# Side-chain changes in a minibinder against a Microthrix acetyltransferase

The target was a putative GCN5-related N-acetyltransferase from Microthrix.

Target sequence: MDLTEPTLTIEAVGPKQWDRVRALRLASLREDPQSFFKLLSEEIGLTEDEWRARLASVNTWVAVLDGVDVGVVTSSPDRENPTAAHLSGLWVAPAGRRRRTAVALSGAVVERAGSEGFRRVVLWVASANHGADALYAGLGFTRTGRTDTFKPPRDLYTEWELELVL

Starting binder sequence: SELEEELEKLQNQLKEIEMEMEHVREIIENPKYSEEAKERARRAYKVLEEFKREYEQEIAEVKREMEQ

This is the structural model for those sequences.
Amino acid sequence: MDLTEPTLTIEAVGPKQWDRVRALRLASLREDPQSFFKLLSEEIGLTEDEWRARLASVNTWVAVLDGVDVGVVTSSPDRENPTAAHLSGLWVAPAGRRRRTAVALSGAVVERAGSEGFRRVVLWVASANHGADALYAGLGFTRTGRTDTFKPPRDLYTEWELELVL
Amino acid sequence: SELEEELEKLQNQLKEIEMEMEHVREIIENPKYSEEAKERARRAYKVLEEFKREYEQEIAEVKREMEQ
Repeated sequence: MDLTEPTLTIEAVGPKQWDRVRALRLASLREDPQSFFKLLSEEIGLTEDEWRARLASVNTWVAVLDGVDVGVVTSSPDRENPTAAHLSGLWVAPAGRRRRTAVALSGAVVERAGSEGFRRVVLWVASANHGADALYAGLGFTRTGRTDTFKPPRDLYTEWELELVL
Repeated sequence: SELEEELEKLQNQLKEIEMEMEHVREIIENPKYSEEAKERARRAYKVLEEFKREYEQEIAEVKREMEQ
């Protein structure tokens, strides 16, 4: 290990790491609430058992920079199209930015989806989130043409579906 | 200024928390929701109240610094 350079690792996590995932998820909803479909209030009241059950049902990765959790992403089979993997909840804390952390996290999702035989990865991004647009375009994602609106109380916001064909 | 930008960010965060609390209160008070959903909402409301008080204190501190 080169002690003069920061070390970024992407760790697959499960129910035993529920508190780490909860901390990152709640931070994301507090810092960037308009970037996510879920509300802070929908997740802040979940119990340990509810968090563990969620983590048992999806694939989750945490980015760790020099021993500090700095990012999170989740994937699961898409509910409407079982040949697609759905990427959700991608967030990088300020401490993890400028290290290509979001690229590394997204790459873990794409790699796992390919290894599991999915034909594509899909995700939804808020239309005003230009940083996410640039990130996903750089990874080869393109718009599918589907749009939706957030649920109240944020129903004035639009989101676009993006896909990466594997 | 730096203090003015910090104050605006805190005020926006407080507005988001208050919106979330109102949403949660509507769940607690609406008979169409299950008792499990209402209990989850009650836990959320309690934590949101703590966040609200933290933001209110931070806002007050920034305002005092701006008066100097």

All structures and binding outcomes described here were predicted by computation, and none was measured.

## The surface around target Leu39 to Ile44

The first candidate carried L48K, in helix 2 of the binder, and predicted binding was reduced. Leu48 had only grazed target Leu40 and Ser41, but with lysine the binder could not be placed reliably. A charged group may have been unwelcome beside this partly nonpolar surface. The starting sequence remained the working design.

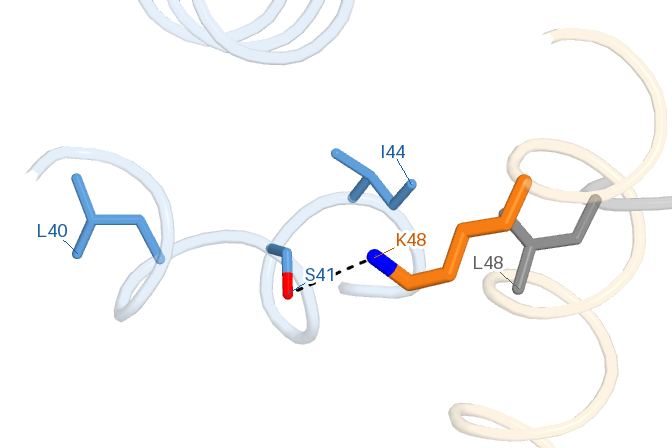
L48K, with the old side chain in gray, the new one in orange, and target Leu40, Ser41 and Ile44 in blue. Here and below, any dashes link polar atoms that lie close in one sampled model; the text counts only contacts that most of the models share.

H23R, in helix 1, was predicted to be roughly neutral and was not kept. Arginine rested against target Leu39, as histidine had. Binder Leu48 gained contact with target Ile44, perhaps offsetting losses that included the salt bridge from binder Glu16 to target Arg154 and the packing of binder Met19 against target Pro153.

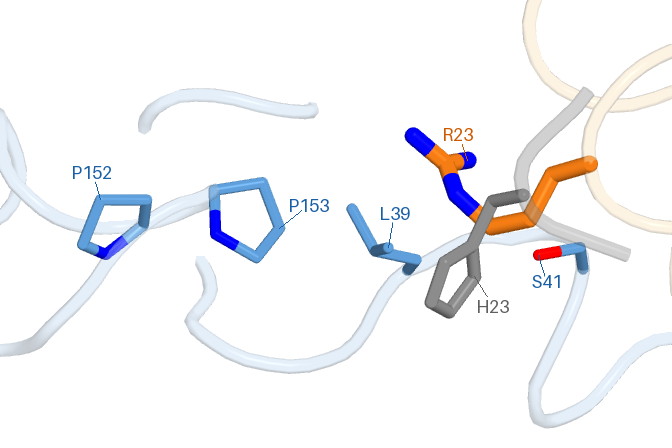
H23R beside target Leu39, Ser41, Pro152 and Pro153.

With V24H, at the next position of helix 1, computed binding went up sharply, and this candidate became the working design. Valine had packed against target Ser41, whereas histidine only brushed Ser41 and Ile44. Farther along the helix, binder Gln13 gained a hydrogen bond to target Asp32 and packing against Asp32 and Pro33, while binder Glu20 lost its hydrogen bonds to the target backbone. The benefit may therefore have come from a reseating of the helix more than from the histidine's own contacts.

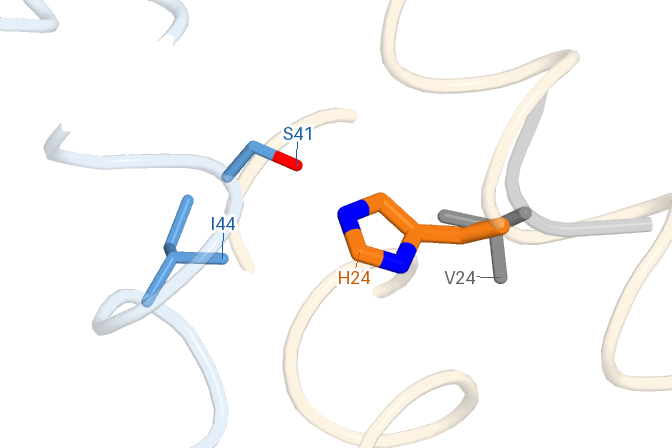
V24H with target Ser41 and Ile44.

## Helix 2 against target Ile44 and Arg30

A44E, in helix 2, made the modelled interaction much weaker. Alanine had sat against target Ile44, and glutamate reached Gly45 as well, but binder Glu20 lost its hydrogen bond and packing with target Ser41. A longer, charged side chain probably fitted poorly at this close approach, disturbing the neighbouring helix too.

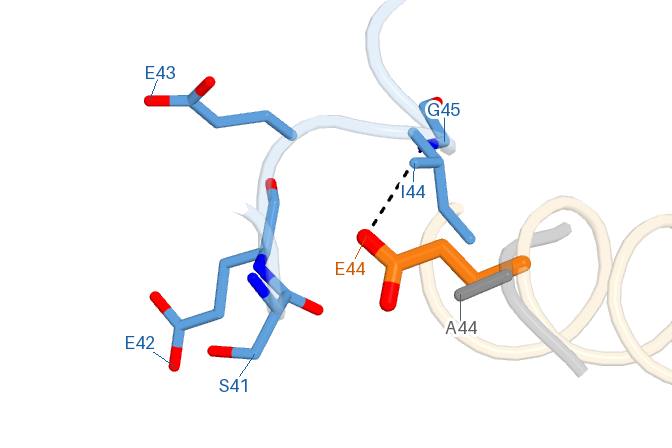
A44E alongside the target segment from Ser41 to Gly45.

The candidate bearing V47S, a turn farther along helix 2, was far less likely to bind, by the model. Valine had made a hydrophobic contact with target Ile44, and the serine variant yielded no dependable bound arrangement. A small hydroxyl side chain was presumably a poor substitute for a branched hydrocarbon against isoleucine.

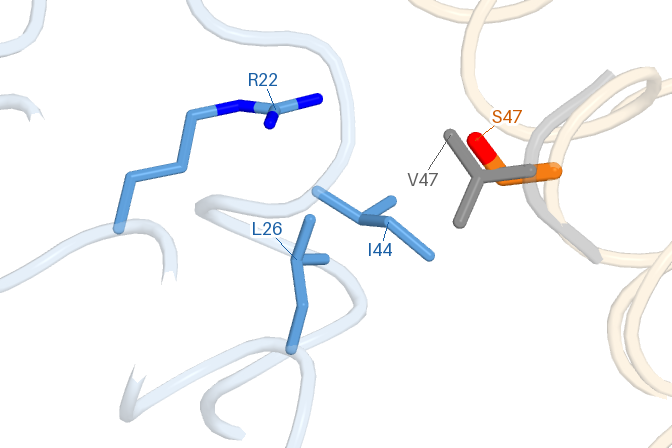
V47S laid onto the earlier design's pose, with target Arg22, Leu26 and Ile44.

Computed binding went down with E54H, also in helix 2. Glutamate had formed a salt bridge with target Arg30, while histidine merely lay against it. New packing of binder Gln13 with target Gln34, and of binder Arg43 with target Thr47, apparently did not make up for the lost charge pair.

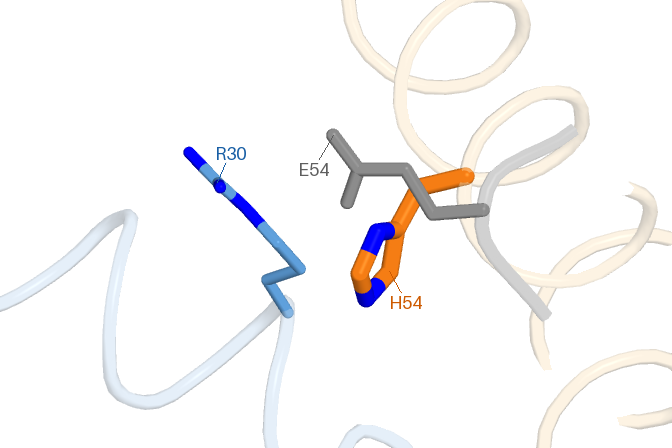
E54H next to target Arg30.

## Helix 1 and the loop around target Pro33

The change E20F, in helix 1, was predicted to be strongly deleterious. Glutamate had hydrogen-bonded to target Ser41 and paired with target Arg154. Phenylalanine instead lay against target Leu29, Pro33 and Phe37, and binder Gln13 traded its hydrogen bonds with target Asp32 and Gln34 for one to the Glu31 backbone. Although the ring found nonpolar neighbours, it could offer no polar bond in place of those it removed, which may explain the cost.

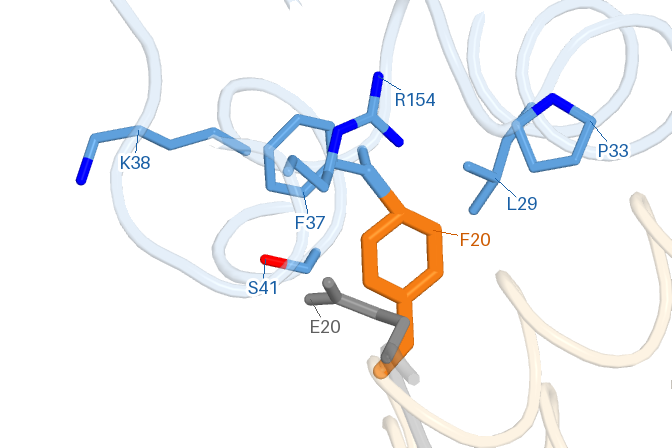
E20F among target Leu29, Pro33, Phe37, Ser41 and Arg154.

Q13L, earlier in the same helix, greatly reduced predicted binding. The glutamine had hydrogen-bonded to target Asp32 and the backbone of Gln34 while packing against Asp32 and Pro33. Leucine retained only the Pro33 contact. Since the two side chains are similar in size, the amide's hydrogen bonds seemed to be what mattered at this loop.

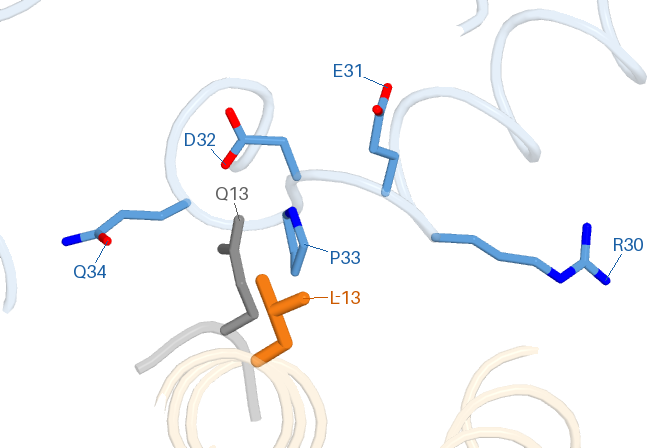
Q13L facing target residues Arg30 to Gln34.

## Around target Gly45 and the Arg154 loop

A44G, in helix 2, improved predicted binding and joined V24H in the working design. Alanine had pressed against target Ile44, whereas glycine made only glancing contact with Ile44 and Gly45. Binder His24 now packed against target Ile44, and binder Arg43 against target Thr47. Glycine usually costs some helix stability, but removing the methyl group may have let the surrounding side chains settle closer.

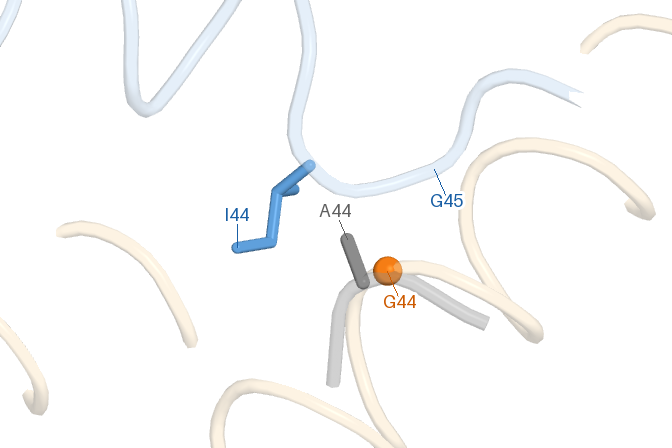
A44G opposite target Ile44 and Gly45.

The modelled interaction got weaker with R40F, a turn earlier in helix 2. Arginine had lain along target Gly45 and formed a salt bridge with target Glu50. Phenylalanine covered target Gly45 and Leu46 but could not pair with the acid, and binder His24 lost its packing against target Ile44. Charge appeared to be worth more here than aromatic surface.

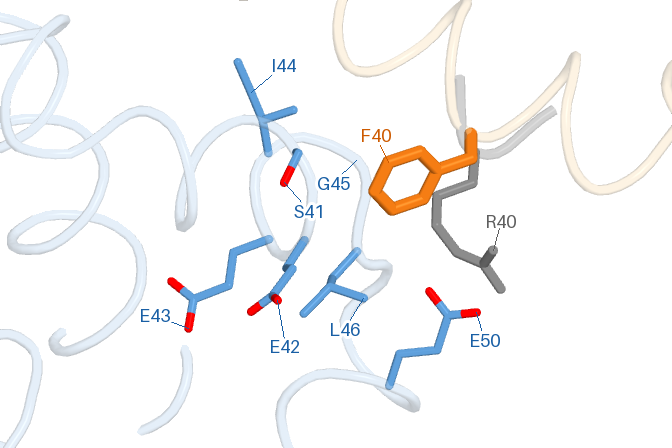
R40F near target Ile44, Gly45, Leu46 and Glu50.

Computed binding fell steeply for the helix 2 candidate G44M. Glycine had left the binder backbone just within reach of target Ile44 and Gly45, and with methionine the model found no convincing placement. The likely cause was a lack of room for a long side chain, even a flexible and uncharged one.

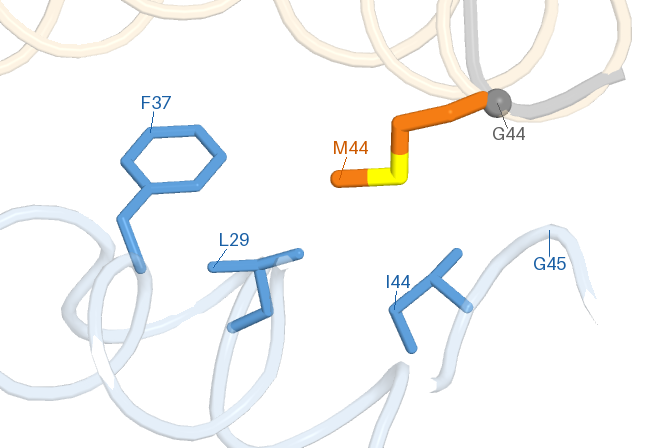
G44M with target Leu29, Phe37, Ile44 and Gly45.

In helix 1, E16Q left the binder less likely to bind, by the model. Glutamine preserved the packing against target Pro33 and Gln34 but lost glutamate's salt bridge to target Arg154 and hydrogen bond to Tyr157. Binder Glu20 and His24 also lost packing. Because the change largely conserved shape, the result pointed to the carboxylate as the useful feature.

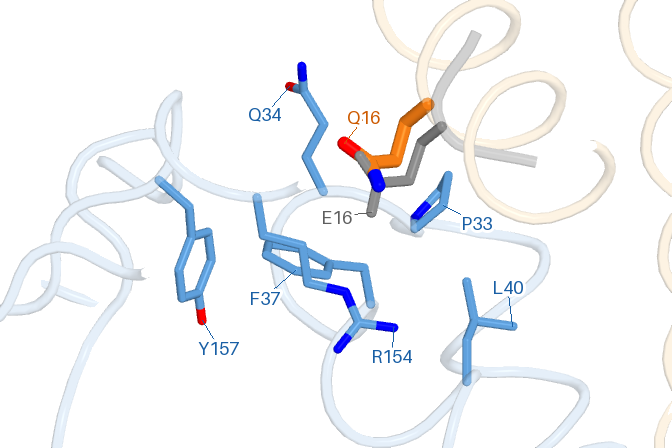
E16Q amid target Pro33, Gln34, Arg154 and Tyr157.

R43H, in helix 2, was predicted to be highly deleterious. Arginine had hydrogen-bonded to the backbone of target Gly45, packed against Gly45 and Thr47, and formed a salt bridge with Glu50. The histidine candidate gave no trustworthy complex. A short, mostly neutral ring probably could not reproduce that combination of reach and charge.

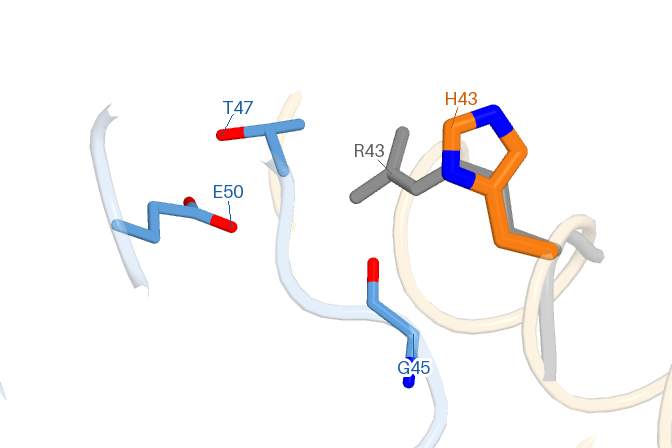
R43H with target Gly45, Thr47 and Glu50.

At the same position, R43L made the modelled interaction far weaker. Leucine scarcely reached target Gly45 and made none of arginine's polar bonds. The binder shifted on the target, separating binder Glu20 from its packing with target Ser41 and binder Phe51 from target Ile44. This suggested that the arginine helped to position both helices.

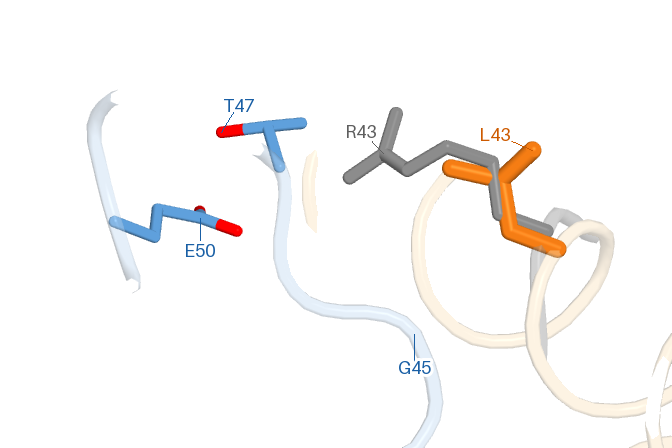
R43L beside target Gly45, Thr47 and Glu50.

Predicted binding was severely reduced by G44Y, in helix 2. Where glycine had lightly met target Ile44 and Gly45, tyrosine left the binder without a reliable placement. Together with the glutamate and methionine results, and the advantage of glycine over alanine, this was consistent with a site that had almost no space for a side chain.

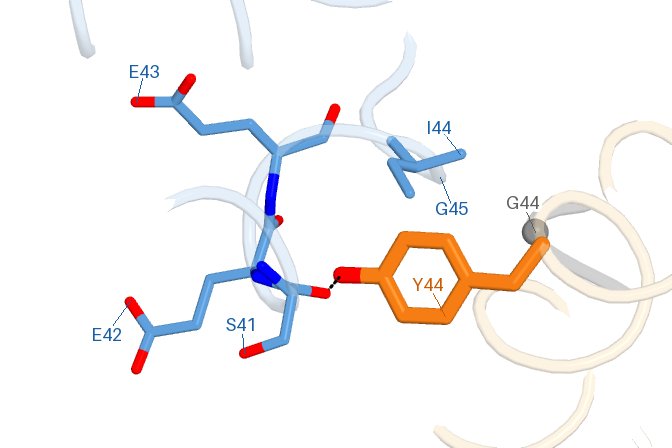
G44Y alongside target residues Ser41 to Gly45.

Computed binding dropped when E20D shortened an acidic side chain in helix 1. Aspartate kept the salt bridge with target Arg154 but gave up glutamate's hydrogen bond to target Ser41 and its packing against Leu40 and Ser41. Binder Glu16 and Met19 gained contacts with target Arg154, while binder Phe51 lost target Ile44. Charge alone thus seemed insufficient at position 20.

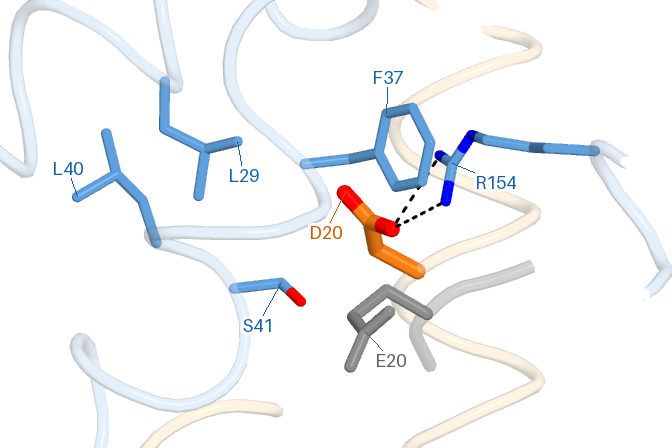
E20D with target Leu29, Phe37, Leu40, Ser41 and Arg154.

The candidate with R40V, in helix 2, was much less likely to bind, by the model. Like phenylalanine, valine contacted target Gly45 and Leu46 without replacing the salt bridge to Glu50. Binder Leu48 also lost target Leu40, and binder Phe51 lost target Ile44. Valine's shorter reach and modest helix propensity may explain why it cost more than the aromatic ring had.

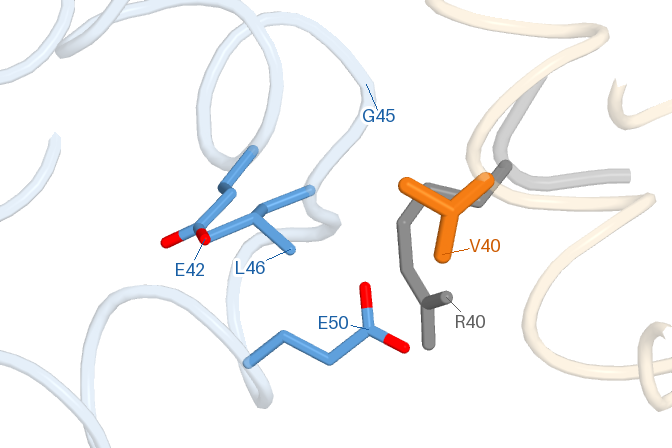
R40V near target Glu42, Gly45, Leu46 and Glu50.

E20H, in helix 1, was predicted to be beneficial and was taken into the working design. Histidine gave up glutamate's contacts with target Leu40, Ser41 and Arg154, packing instead against Leu29 and Phe37 and hydrogen-bonding to the Pro33 backbone. Binder Ile17, Met19 and His23 gained contacts with target Leu29, Arg154 and Phe37, respectively, although helix 2 lost some packing. Histidine, like glutamate, combined packing with a hydrogen bond, which may be why both fared better than phenylalanine or aspartate. Phenylalanine, however, had been tried before A44G was present.

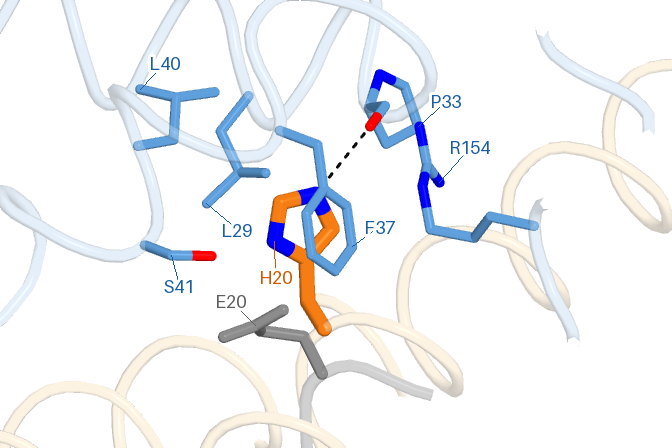
E20H among target Leu29, Pro33, Phe37, Leu40, Ser41 and Arg154.

## The interface as a whole

The best design carried E20H, V24H and A44G. Its predicted binding was greatly improved over that of the starting sequence, and its interface was modelled with confidence.

Final binder sequence: SELEEELEKLQNQLKEIEMHMEHHREIIENPKYSEEAKERARRGYKVLEEFKREYEQEIAEVKREMEQ

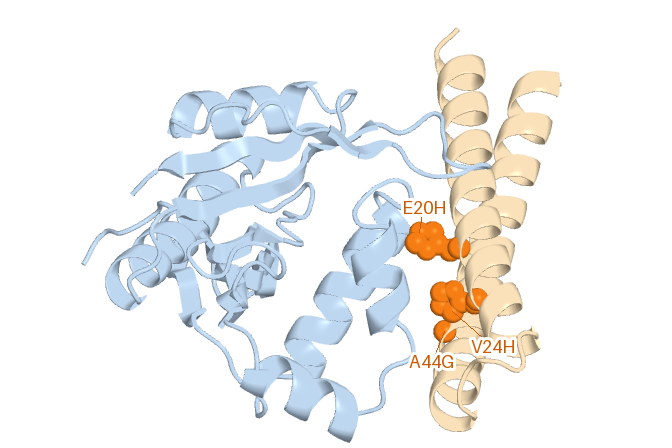
The final complex, with the target in pale blue, the binder in pale orange, and the side chains that differ from the start as orange spheres.

On binder helix 1, the predictions favored side chains that both packed and made polar bonds. These were glutamine at position 13 beside target Glu31 to Gln34, glutamate at 16 for target Arg154 and Tyr157, and histidine at 20 for target Leu29, Phe37 and the Pro33 backbone. Histidine was strongly preferred to valine at position 24, over target Ser41 and Ile44, whereas position 23 accepted histidine or arginine.

On helix 2, they favored arginines at positions 40 and 43 for target Gly45 and Glu50, glycine at 44 where the chains approached closely, and glutamate at 54 for target Arg30. The nonpolar Val47 and Leu48 of the binder were preferred to the polar replacements tried, although Val47 was not among the final contacts. Binder Phe51 and Tyr55 met the target helix around Arg30 but were never varied, so their importance remained untested.

The predictions weighed against bulk at binder position 44, loss of charge at 16, 40, 43 or 54, and purely hydrophobic side chains at 13 or 20. Nonpolar packing alone did not compensate for a lost salt bridge or hydrogen bond, and the one favorable trade of a salt bridge came with both new packing and a new hydrogen bond to the target backbone.